# Fitting a nanobody to the E. coli toxin YafO

The surface this nanobody covers on YafO, an mRNA interferase toxin from Escherichia coli, brings together two helical stretches, a bit of strand and the neighboring loops. Phenylalanine and methionine side chains lie among charged glutamates, arginines and a lysine.

The target sequence: MRVFKTKLIRLQLTAEELDALTADFISYKRDGVLPDIFGRDALYDDSFTWPLIKFERVAHIHLANENNPFPPQLRQFSRTNDEAHLVYCQGAFDEQAWLLIAILKPEPHKLARDNNQMHKIGKMAEAFRMRF

The starting nanobody: EVQLVESGGGLVQPGGSLTLSCAASGFTFSYYIMAWYRQAPGKKRELVAAIGVSGATYYMDSVKGRFTISRDNAKNSVYLQMNSLRAEDTAVYYCARRDDGKPFSLSWGQGTLVTVSS

Folding the sequences together gives this model.
């Protein structure tokens, strides 16, 4: 399994934070182990989703933080306390290839409606998915 | 049912040109990245070129400047214009699309043979 990172996410996180997030992501996708900081994982697919985001199958994982940890009984339904989303995609031609694109925070639902930002994210996903 | 049908292969001399076509049916063509792969005898399939939903393109290094991928969403077709052909371009060329859902899989056409010989 190969997990790639955009320049954008490398600017948003320290190297240590990104390494920890990558390890959690690998554990989750490879082994099916849900890390404590990961909540709901879904494609962007609502009526407000920018078309390129839908077509490139861009997804997001809701992230807990120290102030609002996901209680165990609500992890799969953690839609009310999230302040950050991990935005990512899988390769179009390589099942083992994944791209971590960005962290959307502090208002991830509002940020996901910003068409300029989501277009840039969609273009990063497209470029990756054409190669992988 | 997804169907991809390649055509346009043939025998050509080094330095020659060919245009490959792939006719697609059974899905909303404009929503998908499309790709050309090739497989030479005894080799693994390799990605040659891809074209995104937005029209952005990718090429493997050895074909950059010689090959051009394009798509026509009105005709549900993707094309590969191959110029300045070399003997190492000899292969069966396949059109490909990633399938929806799980497990991960690709849909392929039957392939079209390109032979470049001096």
């Amino acid at each position: 399994m190969r997990v790639f990172k955009t320049k954008l996410i490398r600017l948003q996180l320290t190297a240590e934070e990104l390494d920890a997030l990558t390890a959690d992501f690998i554990s989750y996708k490879r082994d099916g182990v849900l890390p404590d900081i990961f909540g709901r994982d879904a494609l962007y697919d609502d009526s407000f989703t920018w078309p390129l985001i839908k077509f490139e199958r861009v997804a997001h994982i809701h992230l807990a933080n120290e102030n609002n940890p996901f209680p165990p009984q609500l992890r799969q339904f953690s839609r009310t306390n999230d302040e950050a989303h991990l935005v990512y995609c899988q390769g179009a031609f390589d099942e083992q290839a994944w791209l971590l694109i960005a962290i959307l925070k502090p208002e991830p639902h509002k940020l996901a409606r910003d068409n300029n930002q989501m277009h840039k994210i969609g273009k990063m996903a497209e470029a990756f998915r054409m190669r992988f | 049912e997804v169907q991809l049908v390649e055509s346009g292969g043939g025998l050509v001399q080094p330095g020659g040109s060919l245009t490959l076509s792939c006719a697609a049916s059974g899905f909303t063509f404009s929503y998908y990245i499309m790709a050309w792969y090739r497989q030479a005898p005894g080799k693994k399939r390799e990605l040659v070129a891809a074209i995104g939903v937005s029209g952005a393109t990718y090429y493997m290094d050895s074909v950059k400047g010689r090959f051009t991928i394009s798509r026509d969403n009105a005709k549900n077709s993707v094309y590969l214009q191959m110029n300045s052909l070399r003997a190492e371009d000899t292969a069966v060329y396949y059109c490909a699309r990633r399938d929806d859902g799980k497990p991960f899989s690709l849909s392929w056409g039957q392939g079209t043979l390109v032979t470049v010989s001096s």

Residues are numbered sequentially along each chain, without an antibody numbering scheme, and CDR1 to CDR3 are the nanobody's binding loops. All structures and binding outcomes here are computational estimates, and none has been measured. Each mutant is made from the best design so far and compared with it.

## S54K

With S54K in CDR2, computed binding goes down sharply. The nanobody's Ser54 hydrogen bonds to YafO's Lys123 and Glu126, while the mutant has no reliable placement on the target. A long, positive side chain may fit poorly beside Lys123.

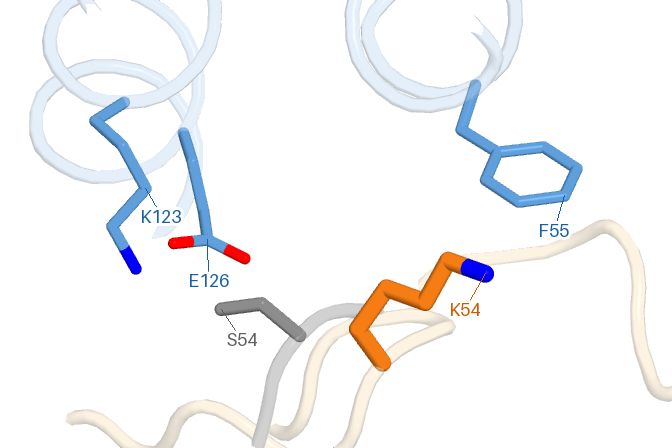
S54K near YafO's Phe55, Lys123 and Glu126, with the old side chain in gray, the new one in orange and target residues in blue. Dashes in these pictures mark polar contacts in a single prediction; the text follows the consensus of the predictions, so the two can differ.

## V53W, T57L, Y58F and F104N

The mutant carrying V53W, T57L, Y58F and F104N underperforms badly in silico. Beforehand, nanobody Val53 meets target Phe55, Thr57 grazes Met130, Tyr58 rests on Arg131, and Phe104 covers the target loop from Ala92 to Glu95. The new pose is uncertain, and no single mutation can be blamed.

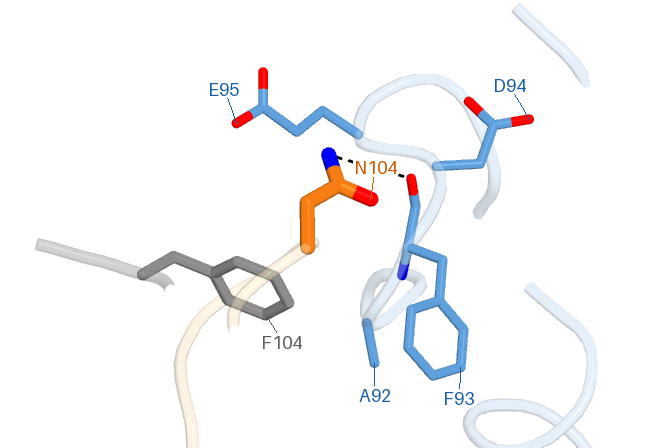
F104N by YafO's Ala92 to Glu95, with the old binder laid onto the new pose.

## Y31W, I33K and G52K

Predicted affinity is far lower with Y31W, I33K and G52K, and no trustworthy complex emerges. The original Tyr31 touches target Phe55, Ile33 sits against target Phe93 and Met130, and Gly52 skims the helix bearing Met130. Burying lysines near those greasy side chains is plausibly costly, though the mutations are not separated.

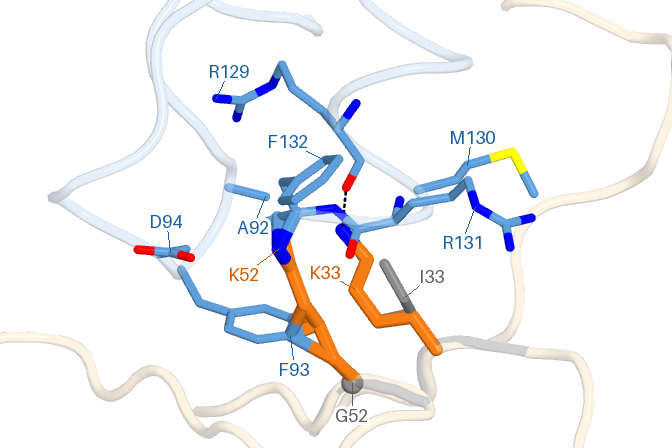
I33K and G52K near YafO's Phe93, Arg129 and Met130, with the old binder overlaid on the new pose.

## I33M

I33M, in CDR1, underperforms in silico. Methionine keeps isoleucine's contacts with target Phe93, Arg129 and Met130 and trades Glu56 for Glu126. Nanobody Arg98 also loses its hydrogen bond to the backbone of target Gly91, so the longer side chain may disturb the surrounding fit.

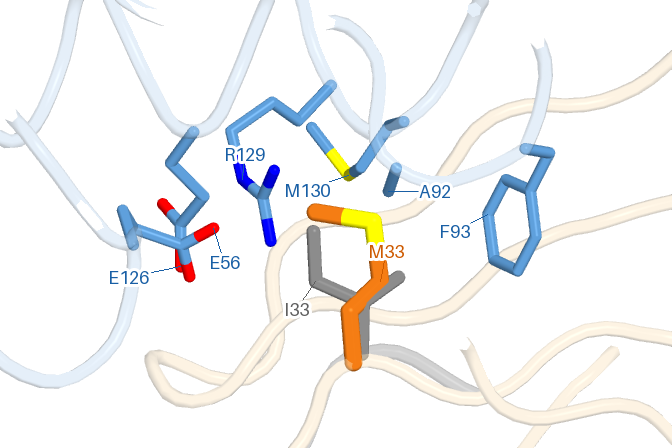
I33M among YafO's Glu56, Phe93, Glu126, Arg129 and Met130.

## V53W, A56W, Y58L and G101K

Together, V53W, A56W, Y58L and G101K send computed binding far down, leaving the pose unresolved. Tryptophans replace small CDR2 residues that lie against target Phe55 and Met130, the tyrosine ring on target Arg131 disappears, and lysine replaces a glycine near target Arg57. Crowding and charge repulsion are both possible causes.

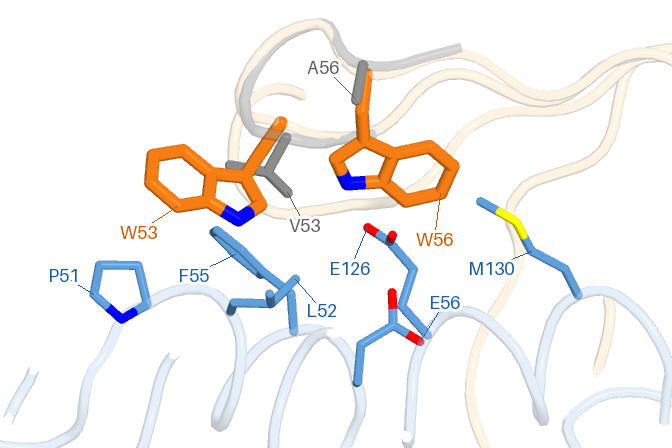
V53W and A56W near YafO's Phe55, Glu126 and Met130, with the old binder superimposed on the new pose.

## I33L

Predicted affinity is higher with I33L, which replaces the starting nanobody as the best design so far. Leucine still nestles against target Phe93, Arg129 and Met130 but no longer touches Glu56. It is the same size as isoleucine and branches farther from the backbone, so shape may be the advantage. The contacts alone do not explain the gain.

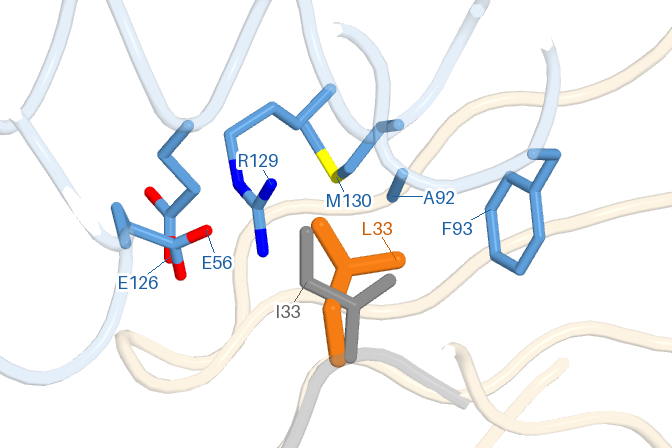
I33L among YafO's Glu56, Phe93, Arg129 and Met130.

## Y31M, S54K and F104V

Combining Y31M, S54K and F104V gives much lower predicted affinity. The mutant, which cannot be placed with confidence, gives up aromatic rings that meet target Phe55 and the Phe93 loop. It also repeats S54K, which is damaging alone and could be enough to account for the result.

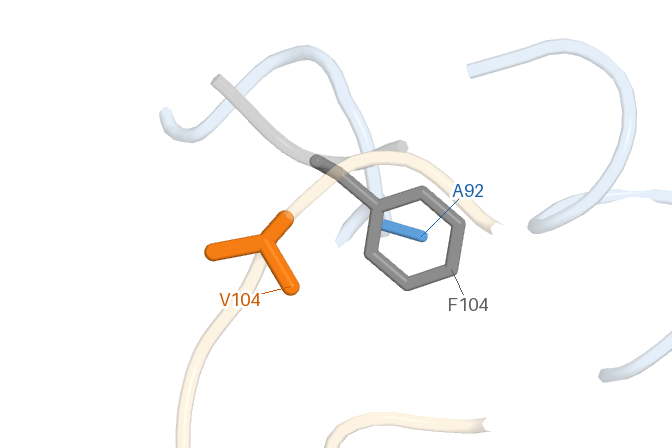
F104V beside YafO's Ala92, with the old binder laid onto the new pose.

## Y31N, A56S and D99N

Computed binding goes up slightly with Y31N, A56S and D99N, and all three are carried forward. Ser56 keeps alanine's contact with target Met130 and adds hydrogen bonds to Lys123 and Glu126. Asn31 still touches target Phe55, and nanobody position 99 has no steady contact before or after. The new hydroxyl is a plausible contributor, but it is not tested alone.

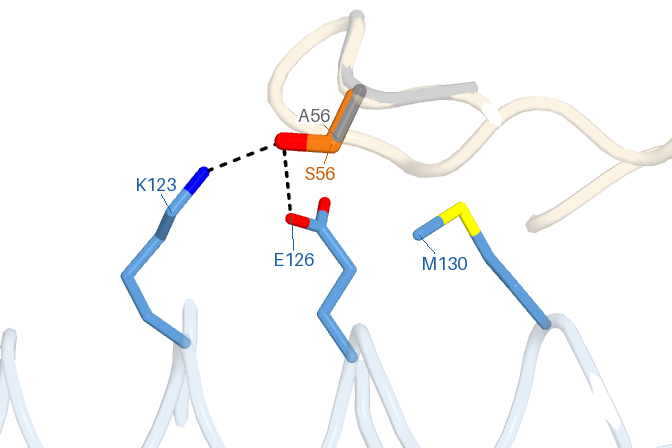
A56S beside YafO's Lys123, Glu126 and Met130.

## L33V

L33V underperforms by a wide margin in silico. Leucine reaches target Phe93, Arg129 and Met130, whereas the valine mutant has no dependable pose. Valine is one carbon smaller and may leave this space underfilled, at least with the rest of the nanobody as it stands.

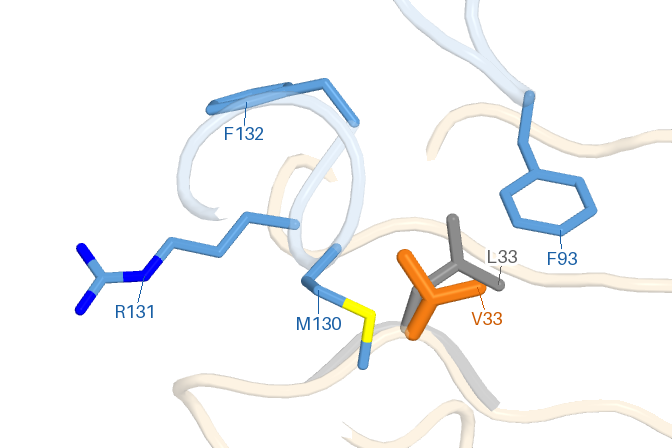
L33V near YafO's Phe93 and Met130, with the old binder overlaid on the new pose.

## D100T

After D100T in CDR3, predicted affinity is far lower. Nanobody Asp100 forms a salt bridge, a pairing of opposite charges, with target Arg57. Neutral threonine cannot supply that attraction, which may be why the modelled complex becomes unreliable.

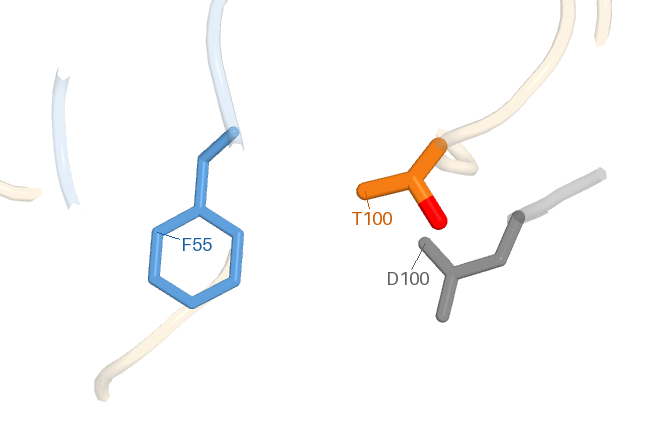
D100T and YafO's Phe55, with the old binder superimposed on the new pose.

## S54Y, S56T, Y58F and R98Y

Computed binding drops steeply with S54Y, S56T, Y58F and R98Y. These alter the serines bonded to target Lys123 and Glu126, the tyrosine against Met130 and Arg131, and the arginine bonded to Gln90 and Gly91. Disrupted hydrogen bonding is a reasonable guess, but the new geometry is too uncertain to confirm it.

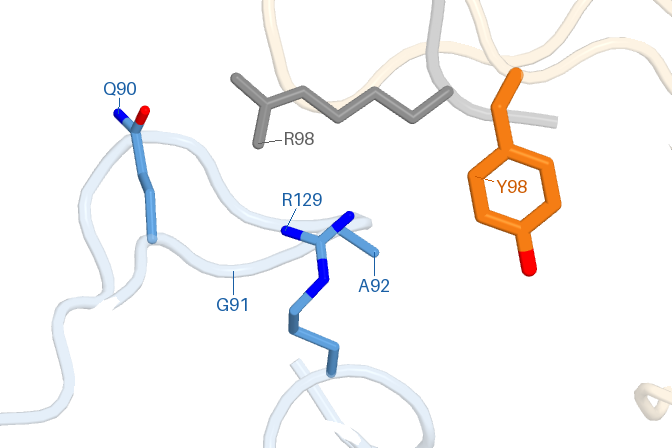
R98Y near YafO's Gln90, Gly91, Ala92 and Arg129.

## L33V, S54T and Y58N

The combination of L33V, S54T and Y58N strongly underperforms in silico. The old side chains meet target Phe93, Glu126 and Arg131, respectively, and no convincing pose shows what the new ones do. Because L33V alone causes a large loss in this background, the result says little about its companions.

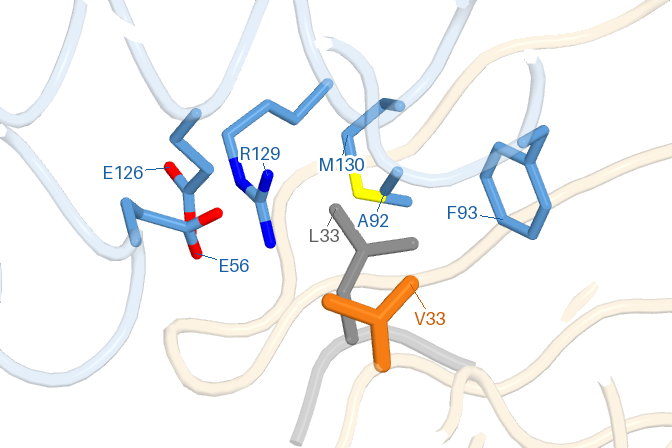
L33V among YafO's Phe93, Glu126, Arg129 and Met130.

## D100W

D100W takes computed binding far down and leaves the nanobody's placement in doubt. Like threonine, tryptophan cannot form the salt bridge to target Arg57. Similar losses from such different side chains suggest that aspartate's negative charge matters here.

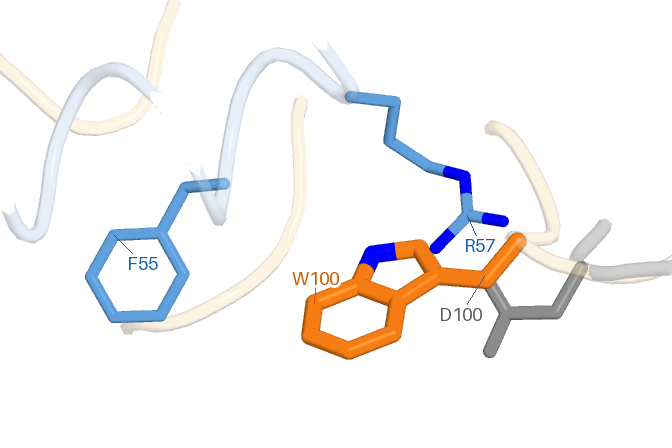
D100W beside YafO's Phe55 and Arg57.

## L33V, Y58N, R98P and L106I

The mutant with L33V, Y58N, R98P and L106I outperforms in silico and becomes the best design so far. Pro98 gives up arginine's hydrogen bonds but lies against target Ala92 and Phe93, and it removes a positive charge close to target Arg57 and Arg129. Asn58 hydrogen bonds to the backbone of target Met130. Val33 retains target Phe93 and Met130 without Arg129, and Ile106 stays on Phe93.

Elsewhere, nanobody Ala96 reaches Phe93 and Asn99 forms a backbone hydrogen bond with Ala92, which Phe104 no longer touches. Asp100 swaps its Arg57 salt bridge for a backbone hydrogen bond, and Ser56 loses its bond to Glu126. Reduced repulsion and a resettled CDR3 might explain why valine is now tolerated, although no mutation can be credited individually.

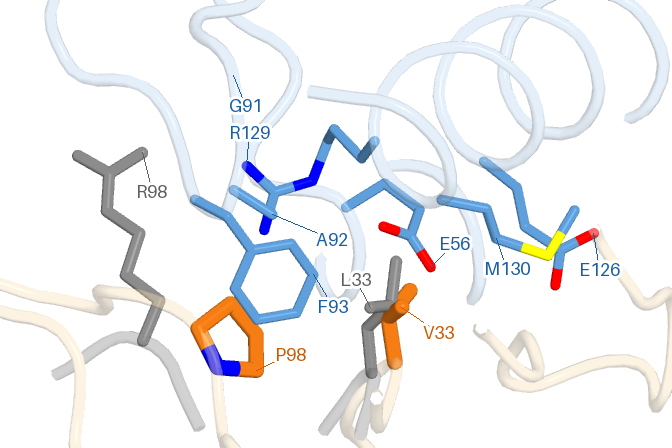
L33V and R98P near YafO's Ala92, Phe93, Arg129 and Met130.

## S54T and P103R

With S54T and P103R, predicted affinity is higher, and both mutations are kept. Thr54 preserves serine's hydrogen bonds to target Lys123 and Glu126 while adding close contact with Leu52 and Glu126. Nanobody position 103 makes no lasting contact either way.

In CDR3, Asp100 regains its salt bridge and Phe104 returns to target Ala92 while leaving Gln90, and Asn99 loses its backbone bond. Threonine's extra methyl group offers the simplest explanation, but an indirect effect of Arg103 remains possible.

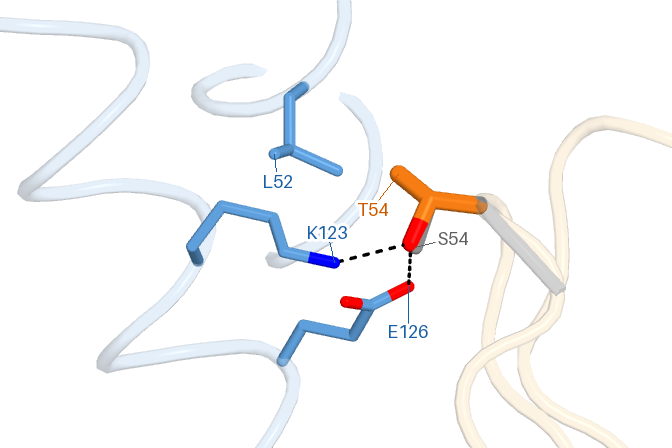
S54T beside YafO's Leu52, Lys123 and Glu126.

## S56R

S56R leaves computed binding essentially unchanged and is not carried forward. Arginine stays against target Met130, forms a salt bridge with Glu126 and bonds to the backbone of Lys123, but it also brings like charges together at that lysine. Nanobody Thr54 and Asn58 lose their hydrogen bonds to Lys123 and Met130, respectively. Gains and losses appear to cancel.

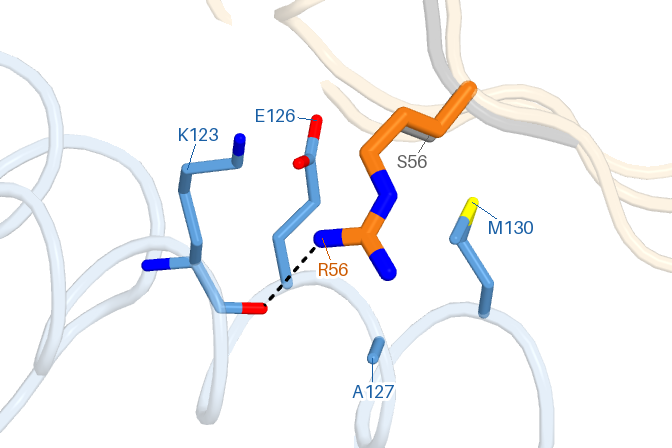
S56R among YafO's Lys123, Glu126, Ala127 and Met130.

## I51L, T54Y and I106V

Predicted affinity is much lower for I51L, T54Y and I106V. Leu51 still only brushes target Met130, and Val106 still meets target Phe93. Tyr54 keeps contact with target Leu52 but loses threonine's hydrogen bonds to Lys123 and Glu126. Nanobody Val53 also loses its hold on Leu52 and Glu126, and Val33 leaves Met130. Despite some new contacts elsewhere, the bulky ring may be prying CDR2 off the helix.

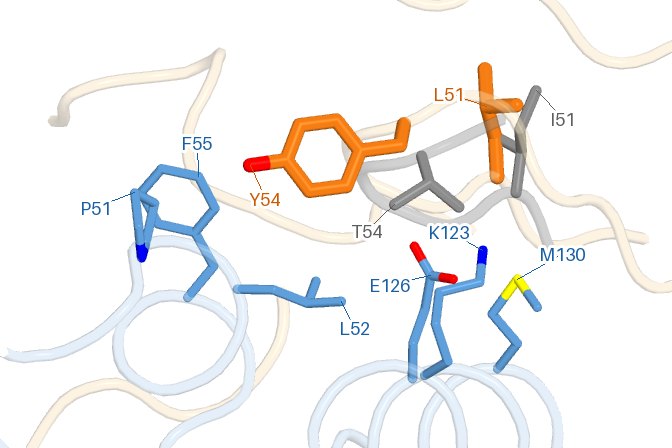
T54Y and I51L near YafO's Leu52, Lys123, Glu126 and Met130.

## N31V, A50S and T54R

Computed binding goes down with N31V, A50S and T54R. Val31 keeps the contact with target Phe55, and Ser50 adds a hydrogen bond to the backbone of target Met130. Arg54 replaces threonine's hydrogen bonds with a salt bridge to target Glu126, at the price of sitting near positive Lys123. Nanobody Val53 comes away from Leu52 and Phe55, and Ser56 loses its bond to Lys123. The new polar contacts apparently cannot repay those losses.

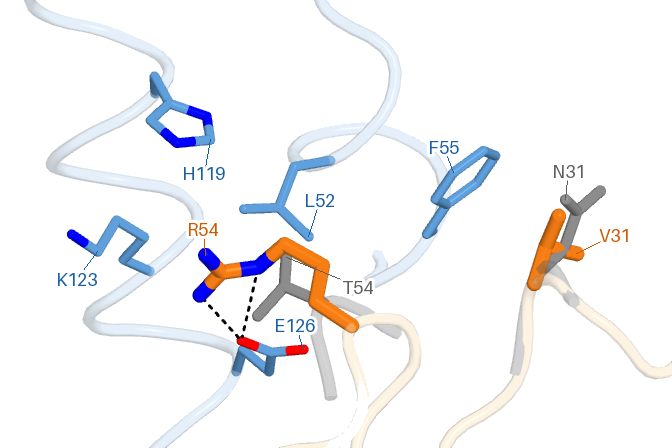
T54R and N31V near YafO's Leu52, Phe55, Lys123 and Glu126.

## The resulting design

The best design overall is the one reached with S54T and P103R, and its predicted affinity is far higher than the starting nanobody's. It carries Y31N, I33V, S54T, A56S, Y58N, R98P, D99N, P103R and L106I, and its interface is modelled with confidence.

Its sequence: EVQLVESGGGLVQPGGSLTLSCAASGFTFSNYVMAWYRQAPGKKRELVAAIGVTGSTNYMDSVKGRFTISRDNAKNSVYLQMNSLRAEDTAVYYCARPNDGKRFSISWGQGTLVTVSS

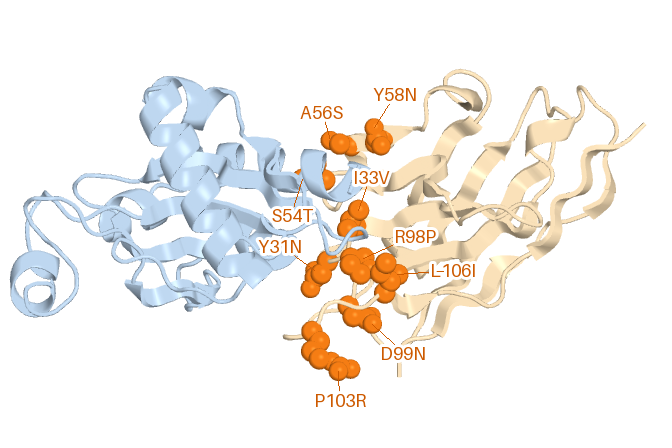
The whole final complex, with YafO in pale blue, the nanobody in pale orange and side chains that differ from the start as orange spheres.

## What YafO wants from a binder

The predictions favor a close, nonpolar fit around target Phe93 and Met130. Nanobody Val33, Ala35, Tyr37, Ala96, Pro98, Phe104 and Ile106 surround the phenylalanine, while Val33, Ala50, Ser56 and Asn58 meet the methionine. Every mutant that replaces Phe104 fares poorly, though always alongside other mutations.

Position 33 suits a branched hydrophobic side chain, and which one depends on its neighbors. Leucine is favored in the starting context, whereas valine works only once Y58N, R98P and L106I accompany it.

At the charged edges, the models prefer a small hydroxyl-bearing residue at nanobody position 54, bonded to target Lys123 and Glu126, and an aspartate at position 100 facing target Arg57. Position 56 is more forgiving, accepting serine or arginine about equally.

They argue against long or bulky residues at 54, methionine at 33 and loss of the negative charge at 100. More tentatively, they also discourage positive side chains buried beside target Phe93 and Met130 or placed close to Arg57 and Arg129.